Shaping a minibinder for a Gracilibacillus nitroreductase

A protein surface that mixes lysines with nonpolar side chains poses a chemical choice. A binder can meet each lysine with an acid, although water competes for exposed charges, or it can bury hydrocarbon, which demands a close fit. The putative NAD(P)H nitroreductase from Gracilibacillus presents such a surface, here to a minibinder of 86 residues. All the structures and binding outcomes that follow are computed predictions, not measurements.

Target sequence: MDLKQLIKDRRSIAAYKEDAVSADLMKELLDVAVWVPNHKMTEPWRFVFVTDETKKKLAEINRDIAKEKAKNASEEELEQIGEIGYQKIMSVPFIIFVINQVNPIEKLIEEDYASASCLIQNFSLLAWEKGLSVFWKTGKLAFCEETADLIRLQDNERVIGLLQVGYPAKDQSPVMRIPATDRITELS

Starting binder: DDFDEEEIDDDELDEAEDDAEERNSEIAERVAAAGNSPRGKLQALMDVYAEAARNGDTPTATLARLYLLLIGGGLPQVQAVLARYD

In silico complex, binder last:
Amino acid sequence: MDLKQLIKDRRSIAAYKEDAVSADLMKELLDVAVWVPNHKMTEPWRFVFVTDETKKKLAEINRDIAKEKAKNASEEELEQIGEIGYQKIMSVPFIIFVINQVNPIEKLIEEDYASASCLIQNFSLLAWEKGLSVFWKTGKLAFCEETADLIRLQDNERVIGLLQVGYPAKDQSPVMRIPATDRITELS
Amino acid sequence: DDFDEEEIDDDELDEAEDDAEERNSEIAERVAAAGNSPRGKLQALMDVYAEAARNGDTPTATLARLYLLLIGGGLPQVQAVLARYD
Repeated sequence: MDLKQLIKDRRSIAAYKEDAVSADLMKELLDVAVWVPNHKMTEPWRFVFVTDETKKKLAEINRDIAKEKAKNASEEELEQIGEIGYQKIMSVPFIIFVINQVNPIEKLIEEDYASASCLIQNFSLLAWEKGLSVFWKTGKLAFCEETADLIRLQDNERVIGLLQVGYPAKDQSPVMRIPATDRITELS
Repeated sequence: DDFDEEEIDDDELDEAEDDAEERNSEIAERVAAAGNSPRGKLQALMDVYAEAARNGDTPTATLARLYLLLIGGGLPQVQAVLARYD
């Protein structure tokens, strides 16, 4: 396995095959993904897997968010918009919330977020190596109070992201990066 | 930078673009061709809606309308274009 190629090939594809994603595989990959730099070894993260009935409730929250965002829509249009929002979640094979305990020392909160972000990137690479795509969502669904209640988020915790995991239903062409060499300043 | 003004929902715009790649390539291609500007992408979506409505392409017009309502249904320019074509 070529690490350079894995890093370049990984995509955040949000269209998935119906194939089930193994919870045991997710646990295995997370056990590796947690090997990240972490100032003071706070290890602030924990994970919530959302399946079955809880997934349906999450989809209902997303339906309601979509309907709330739509302004000046007819009742029929609101129903259609809500259904799109519901099916977006129901079509996702596997959902993981990454949650940090909020560090009581304010300056460490940003460092803990950085560590959790490294964890998510490790997980995304490991998943891609297994043929899985990971889409990292940080929108209203991930952070709203209804979701926090559903996943039993504690007062001293924050969601880092909602991870959508699935076998990709399509190929996605790479988006080229500005070479890092164009952005180096060498000081001597 | 969070304003109280009605603004484009960037997250919903991104999700609509991804959804369109699966459901309607004309919408996806037109929005992608508008570049990375949310205002540019919204304008492209409004243009696709108007063209589809004029041409009787009901599937494209219907989907574009739903995306517009979700992304910026409170914006006067979106409401104006939707009202023009029902």

The starting binder cannot be placed on the target with confidence. Each mutant is made from the best design so far and compared with it. Target residues are labelled as such, and all others belong to the binder.

The first mutant, Y49F in helix 3, leaves predicted binding about the same. Removing the tyrosine hydroxyl does not settle where the binder sits, so there are no contacts to interpret, and Y49 stays.

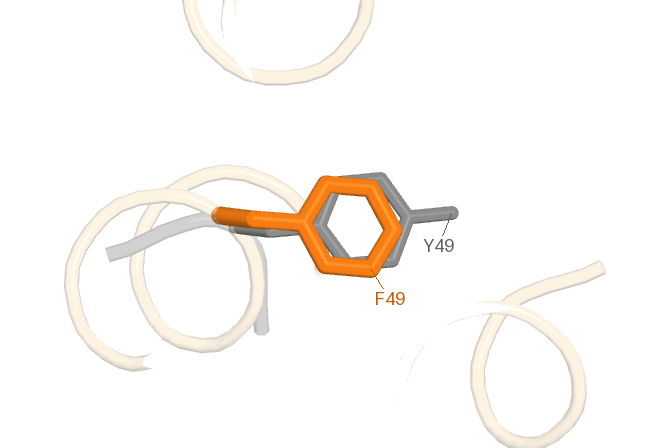
Y49F, with the old side chain gray and the new one orange; target residues, blue in close-ups, are too distant to appear here. Here and below, any dashes link polar atoms that lie close in one sampled model; the text counts only contacts that most of the models share.

E15D/L70R/G73D weakens predicted binding. It shortens an acid in helix 1 and puts charges into helix 4 and the following loop. With no reliable placement before or after, the loss cannot be traced to any one replacement, and the mutant is dropped.

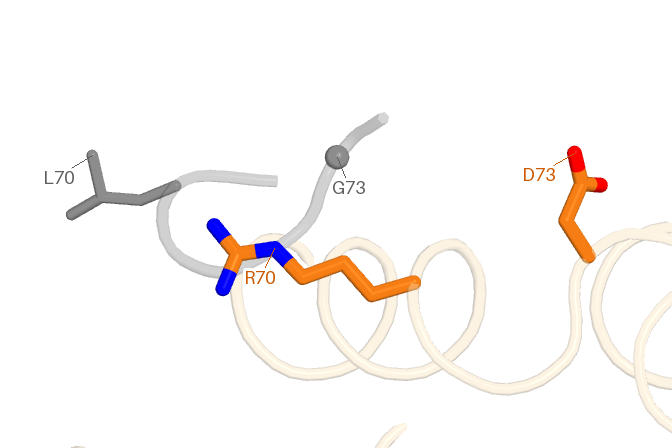
L70R and G73D, with the old binder laid onto the new pose and no target residue near enough to draw.

Predicted binding is also weaker with L70R alone. The binder's position remains uncertain, but the result suggests that a long, positively charged side chain suits position 70 less well than a nonpolar one. The starting design stands.

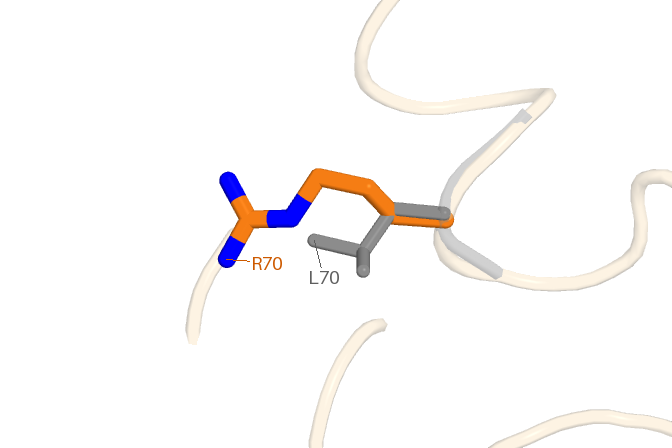
L70R, with the old binder superimposed on the new pose and no target residue in range.

E15D alone makes predicted binding stronger, and the binder now takes a well-defined position. From helix 1, D15 lies against target K88 and forms salt bridges with target K88 and K137. Aspartate has the charge of glutamate with one methylene fewer, so the gain probably reflects reach or reduced flexibility. E15D is carried forward.

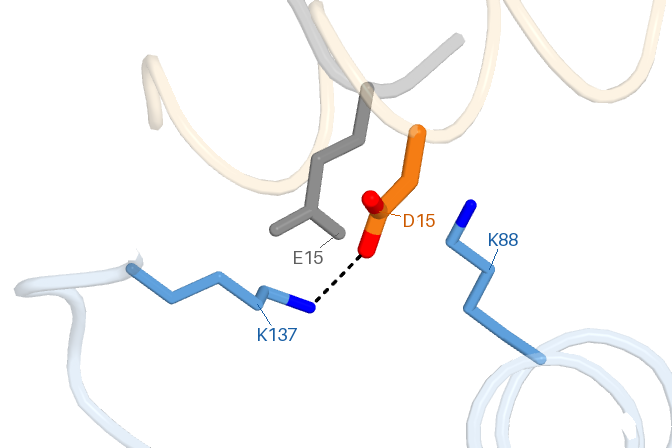
E15D beside target K88 and K137.

With L69A, in helix 4, predicted binding is much weaker. The leucine rests against target A73 and I81, and once it is cut back to a methyl group the binder loses its defined placement. This nonpolar contact seems to anchor helix 4, and L69 is retained.

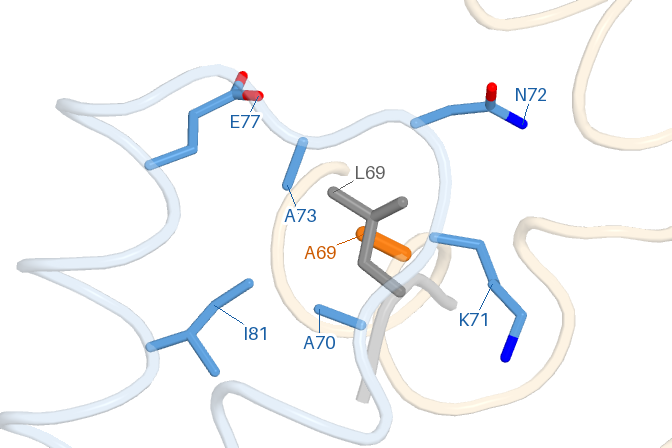
L69A with target A70, K71, N72, A73, E77 and I81.

D18F/A20L/R54E strengthens predicted binding. In helix 1, position 18 gives up a salt bridge to target K88 and instead sets an aromatic ring against target I13, A14, A15 and K170. Neither position 20 in the same helix nor position 54 in helix 3 has a lasting target contact before or after. Elsewhere, D14 meets target F135, R65 meets target E77, and G74 gains a backbone hydrogen bond with target K69, while L70 leaves target I81. Burial of the ring is a plausible cause, though it is not tested separately. All three replacements are kept.

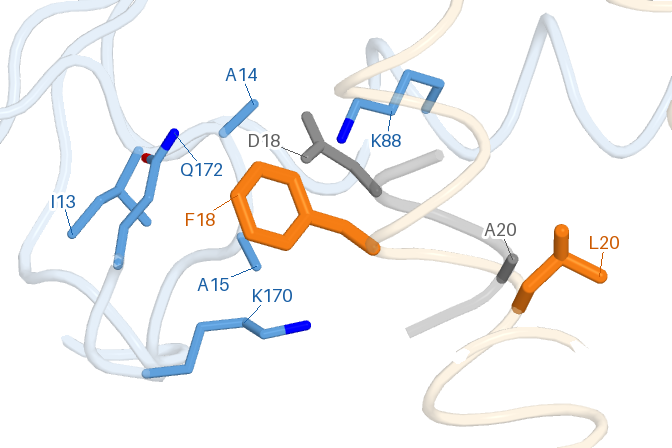
D18F and A20L, with target residues including A14, A15, K88 and K170.

E12L/L70Y gives stronger predicted binding and is adopted. Position 12, in helix 1, trades a salt bridge with target K69 for nonpolar contact with the same lysine, whose charge sits at the end of four methylenes. At position 70, leucine touches target I84, whereas the larger tyrosine spans target A66, I81 and I84. The salt bridge to target K88 also passes from D15 to D19. Either replacement could help by shielding hydrocarbon from water.

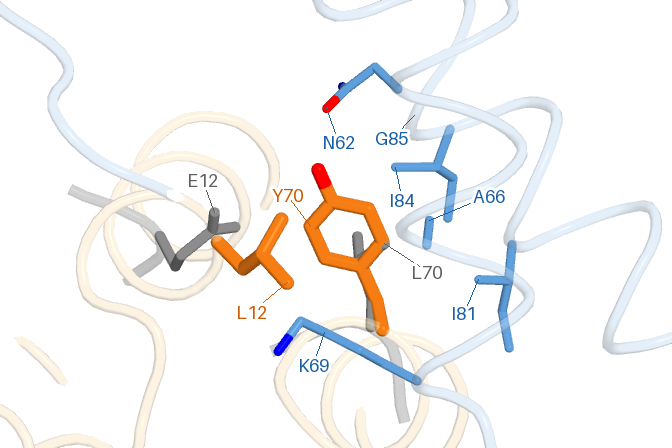
E12L and L70Y, with target residues including A66, K69, I81 and I84.

Predicted binding becomes much weaker with L69E/G74L. E69 stays against target A73 and I81, loses target E77, and hydrogen bonds to the backbone of target K71, N72 and A73. In the loop, L74 keeps the backbone bond to target K69 and adds packing against target K69 and K71. These additions may fail to repay the cost of stripping water from a carboxylate, or the loop may accommodate leucine poorly. The two effects cannot be separated, and neither replacement is kept.

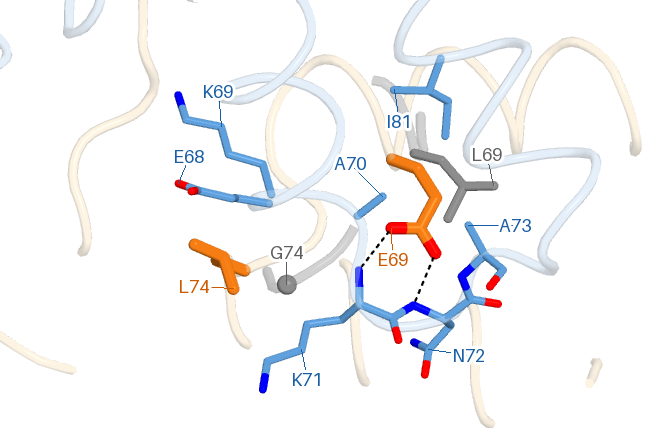
L69E and G74L with target residues E68 through A73 and I81.

A34Y, in helix 2, yields stronger predicted binding and joins the design. Neither alanine nor tyrosine holds a contact with the target here. Elsewhere, D11 takes over from D14 against target F135, and L66 reaches target E77. The effect may be indirect, but the contacts do not establish its cause.

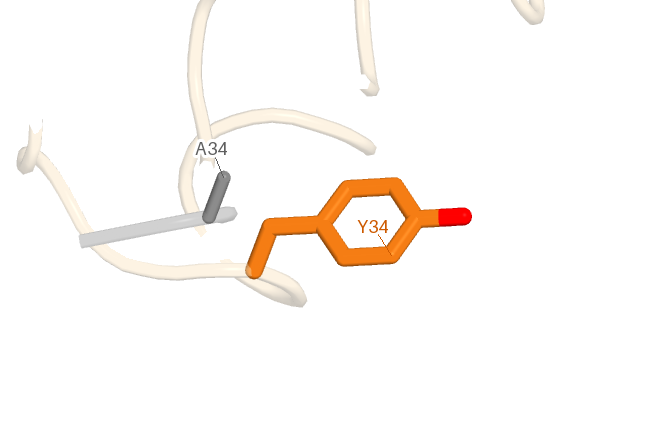
A34Y, with no target residue close enough to show.

The loop replacement N36D makes predicted binding much weaker. Both side chains only graze target V175, so the local contact does not explain the loss. Farther away, D11 leaves target F135, L66 leaves target E77, and L69 loses its backbone hydrogen bond with target K71, although other contacts form. The added charge may disturb the loop in an already acidic binder. N36 stays.

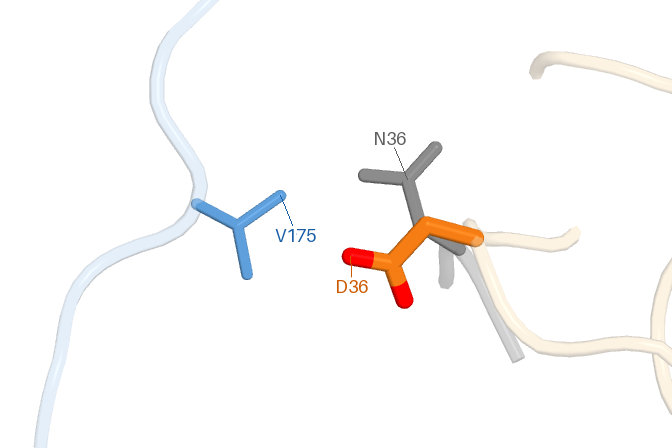
N36D near target V175.

For Y67M/G73E, predicted binding is again much weaker. In helix 4, Y67 leans on target I84, which methionine hardly reaches. G73 hydrogen bonds through its backbone to target N72, while E73 presses against target A70, K71 and N72 and adds hydrogen bonds there. However, L12 and Y70 both lose target K69, and the backbone bond from L69 to target K71 disappears. Lost aromatic packing, a crowded loop or both could be responsible, and the pair is discarded.

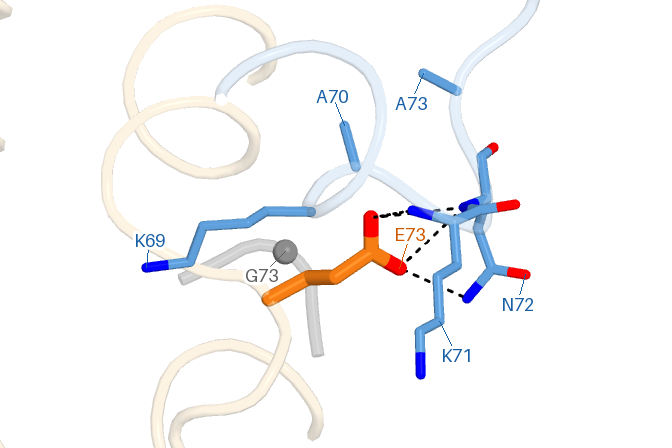
G73E alongside target residues K69 through A73.

D11Y, in helix 1, weakens predicted binding. Tyrosine keeps the aspartate's contact with target F135 and extends to target K137, but L12 parts from target K69 and L69 loses its backbone bond to target K71. The bulky ring may gain its local contact by shifting the rest of the interface, so D11 remains.

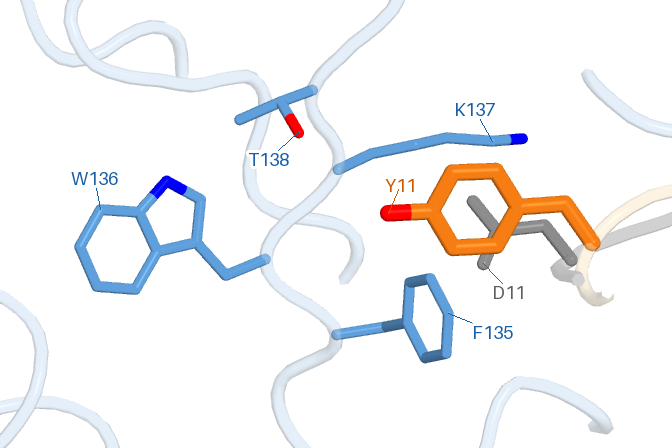
D11Y with target F135, W136, K137 and T138.

G74S leaves predicted binding essentially unchanged. Serine makes fuller contact with target K71, which glycine only brushes. A small side chain appears tolerated at this loop position without benefit, and the best design so far keeps G74.

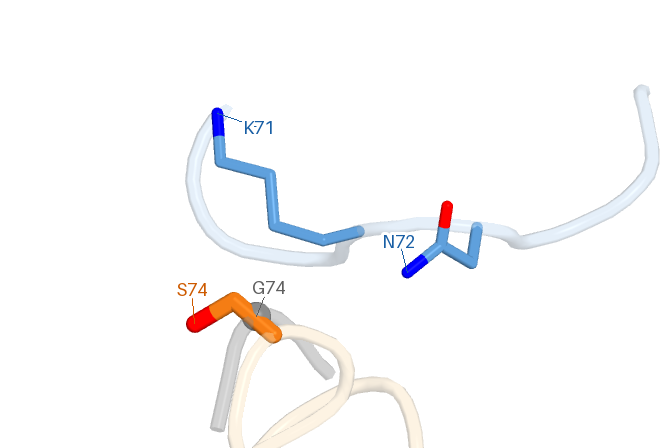
G74S next to target K71 and N72.

Predicted binding is stronger with G72A, which is carried forward. This loop position has no persistent target contact in either form, but L69 now also touches target N72. Alanine allows fewer backbone conformations than glycine and may steady the end of helix 4.

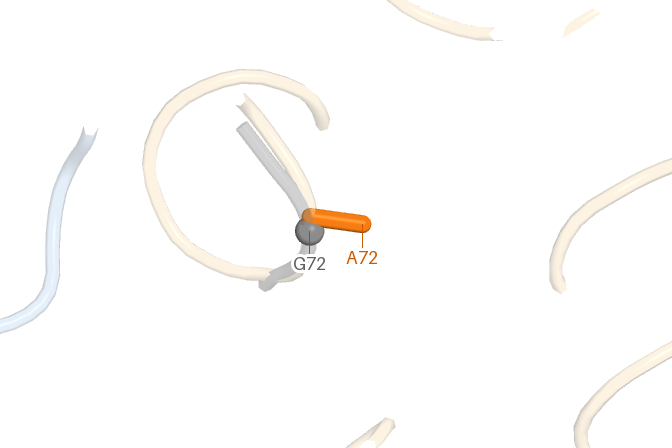
G72A, with no target residue within drawing distance.

L12E makes predicted binding much weaker and is not kept. Restoring glutamate restores the salt bridge to target K69 in place of the leucine's packing, and L69 loses target N72. Because this reversal isolates position 12, it supports the inference that nonpolar contact serves better than charge pairing at this lysine.

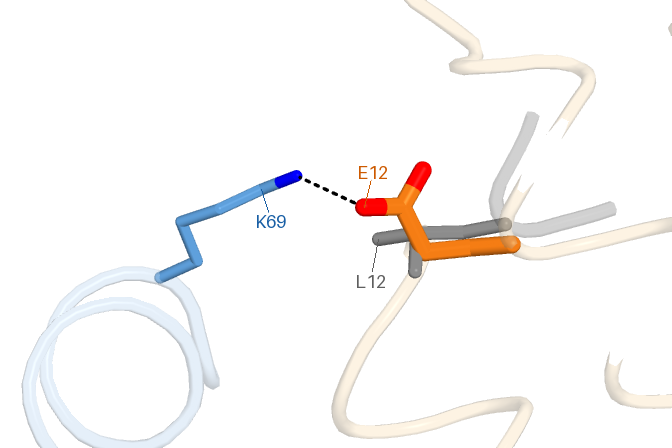
L12E beside target K69.

The best design overall carries E12L/E15D/D18F/A20L/A34Y/R54E/L70Y/G72A. Its predicted binding is much stronger than that of the starting binder, and its interface is modelled with confidence.

Final binder: DDFDEEEIDDDLLDDAEFDLEERNSEIAERVAAYGNSPRGKLQALMDVYAEAAENGDTPTATLARLYLLYIAGGLPQVQAVLARYD

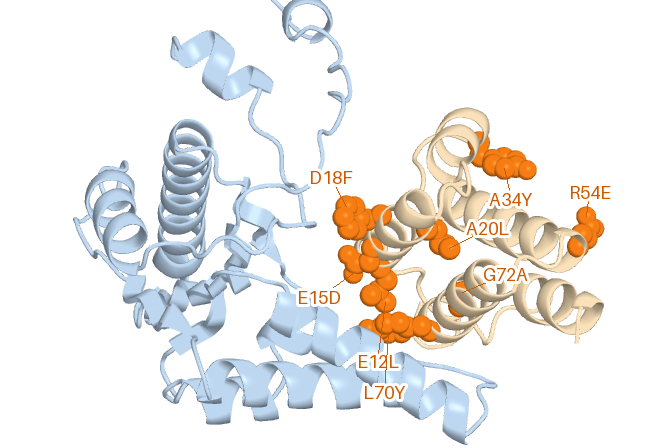
The whole final complex, with the target pale blue, the binder pale orange and the side chains that differ from the start as orange spheres.

The predictions favor a binder whose helix 4 presents large nonpolar and aromatic side chains. L66, Y67 and Y70 together cover target I81 and I84, while L69 lies against target N72, A73 and E77 and hydrogen bonds to the backbone of target K71. R65 borders this patch with a salt bridge to target E77. On helix 1, the favored residues are leucine at 12 against target K69, a short acid at 15 for target K88, and aspartate rather than tyrosine at 11 beside target F135. An aromatic ring at 18 fits against target A15, A169 and K170, though its separate contribution is unknown. Away from direct contact, the predictions prefer tyrosine at 34 and alanine at 72.

They disfavor shrinking L69 to alanine, placing an acid at 12 or 36, and, in the starting binder, arginine at 70. Combined replacements also argue, less directly, against acids at 69 or 73, methionine at 67 and leucine at 74. For all the lysines on this target, an extra salt bridge or hydrogen bond is no guarantee of stronger predicted binding, especially when it displaces nonpolar packing.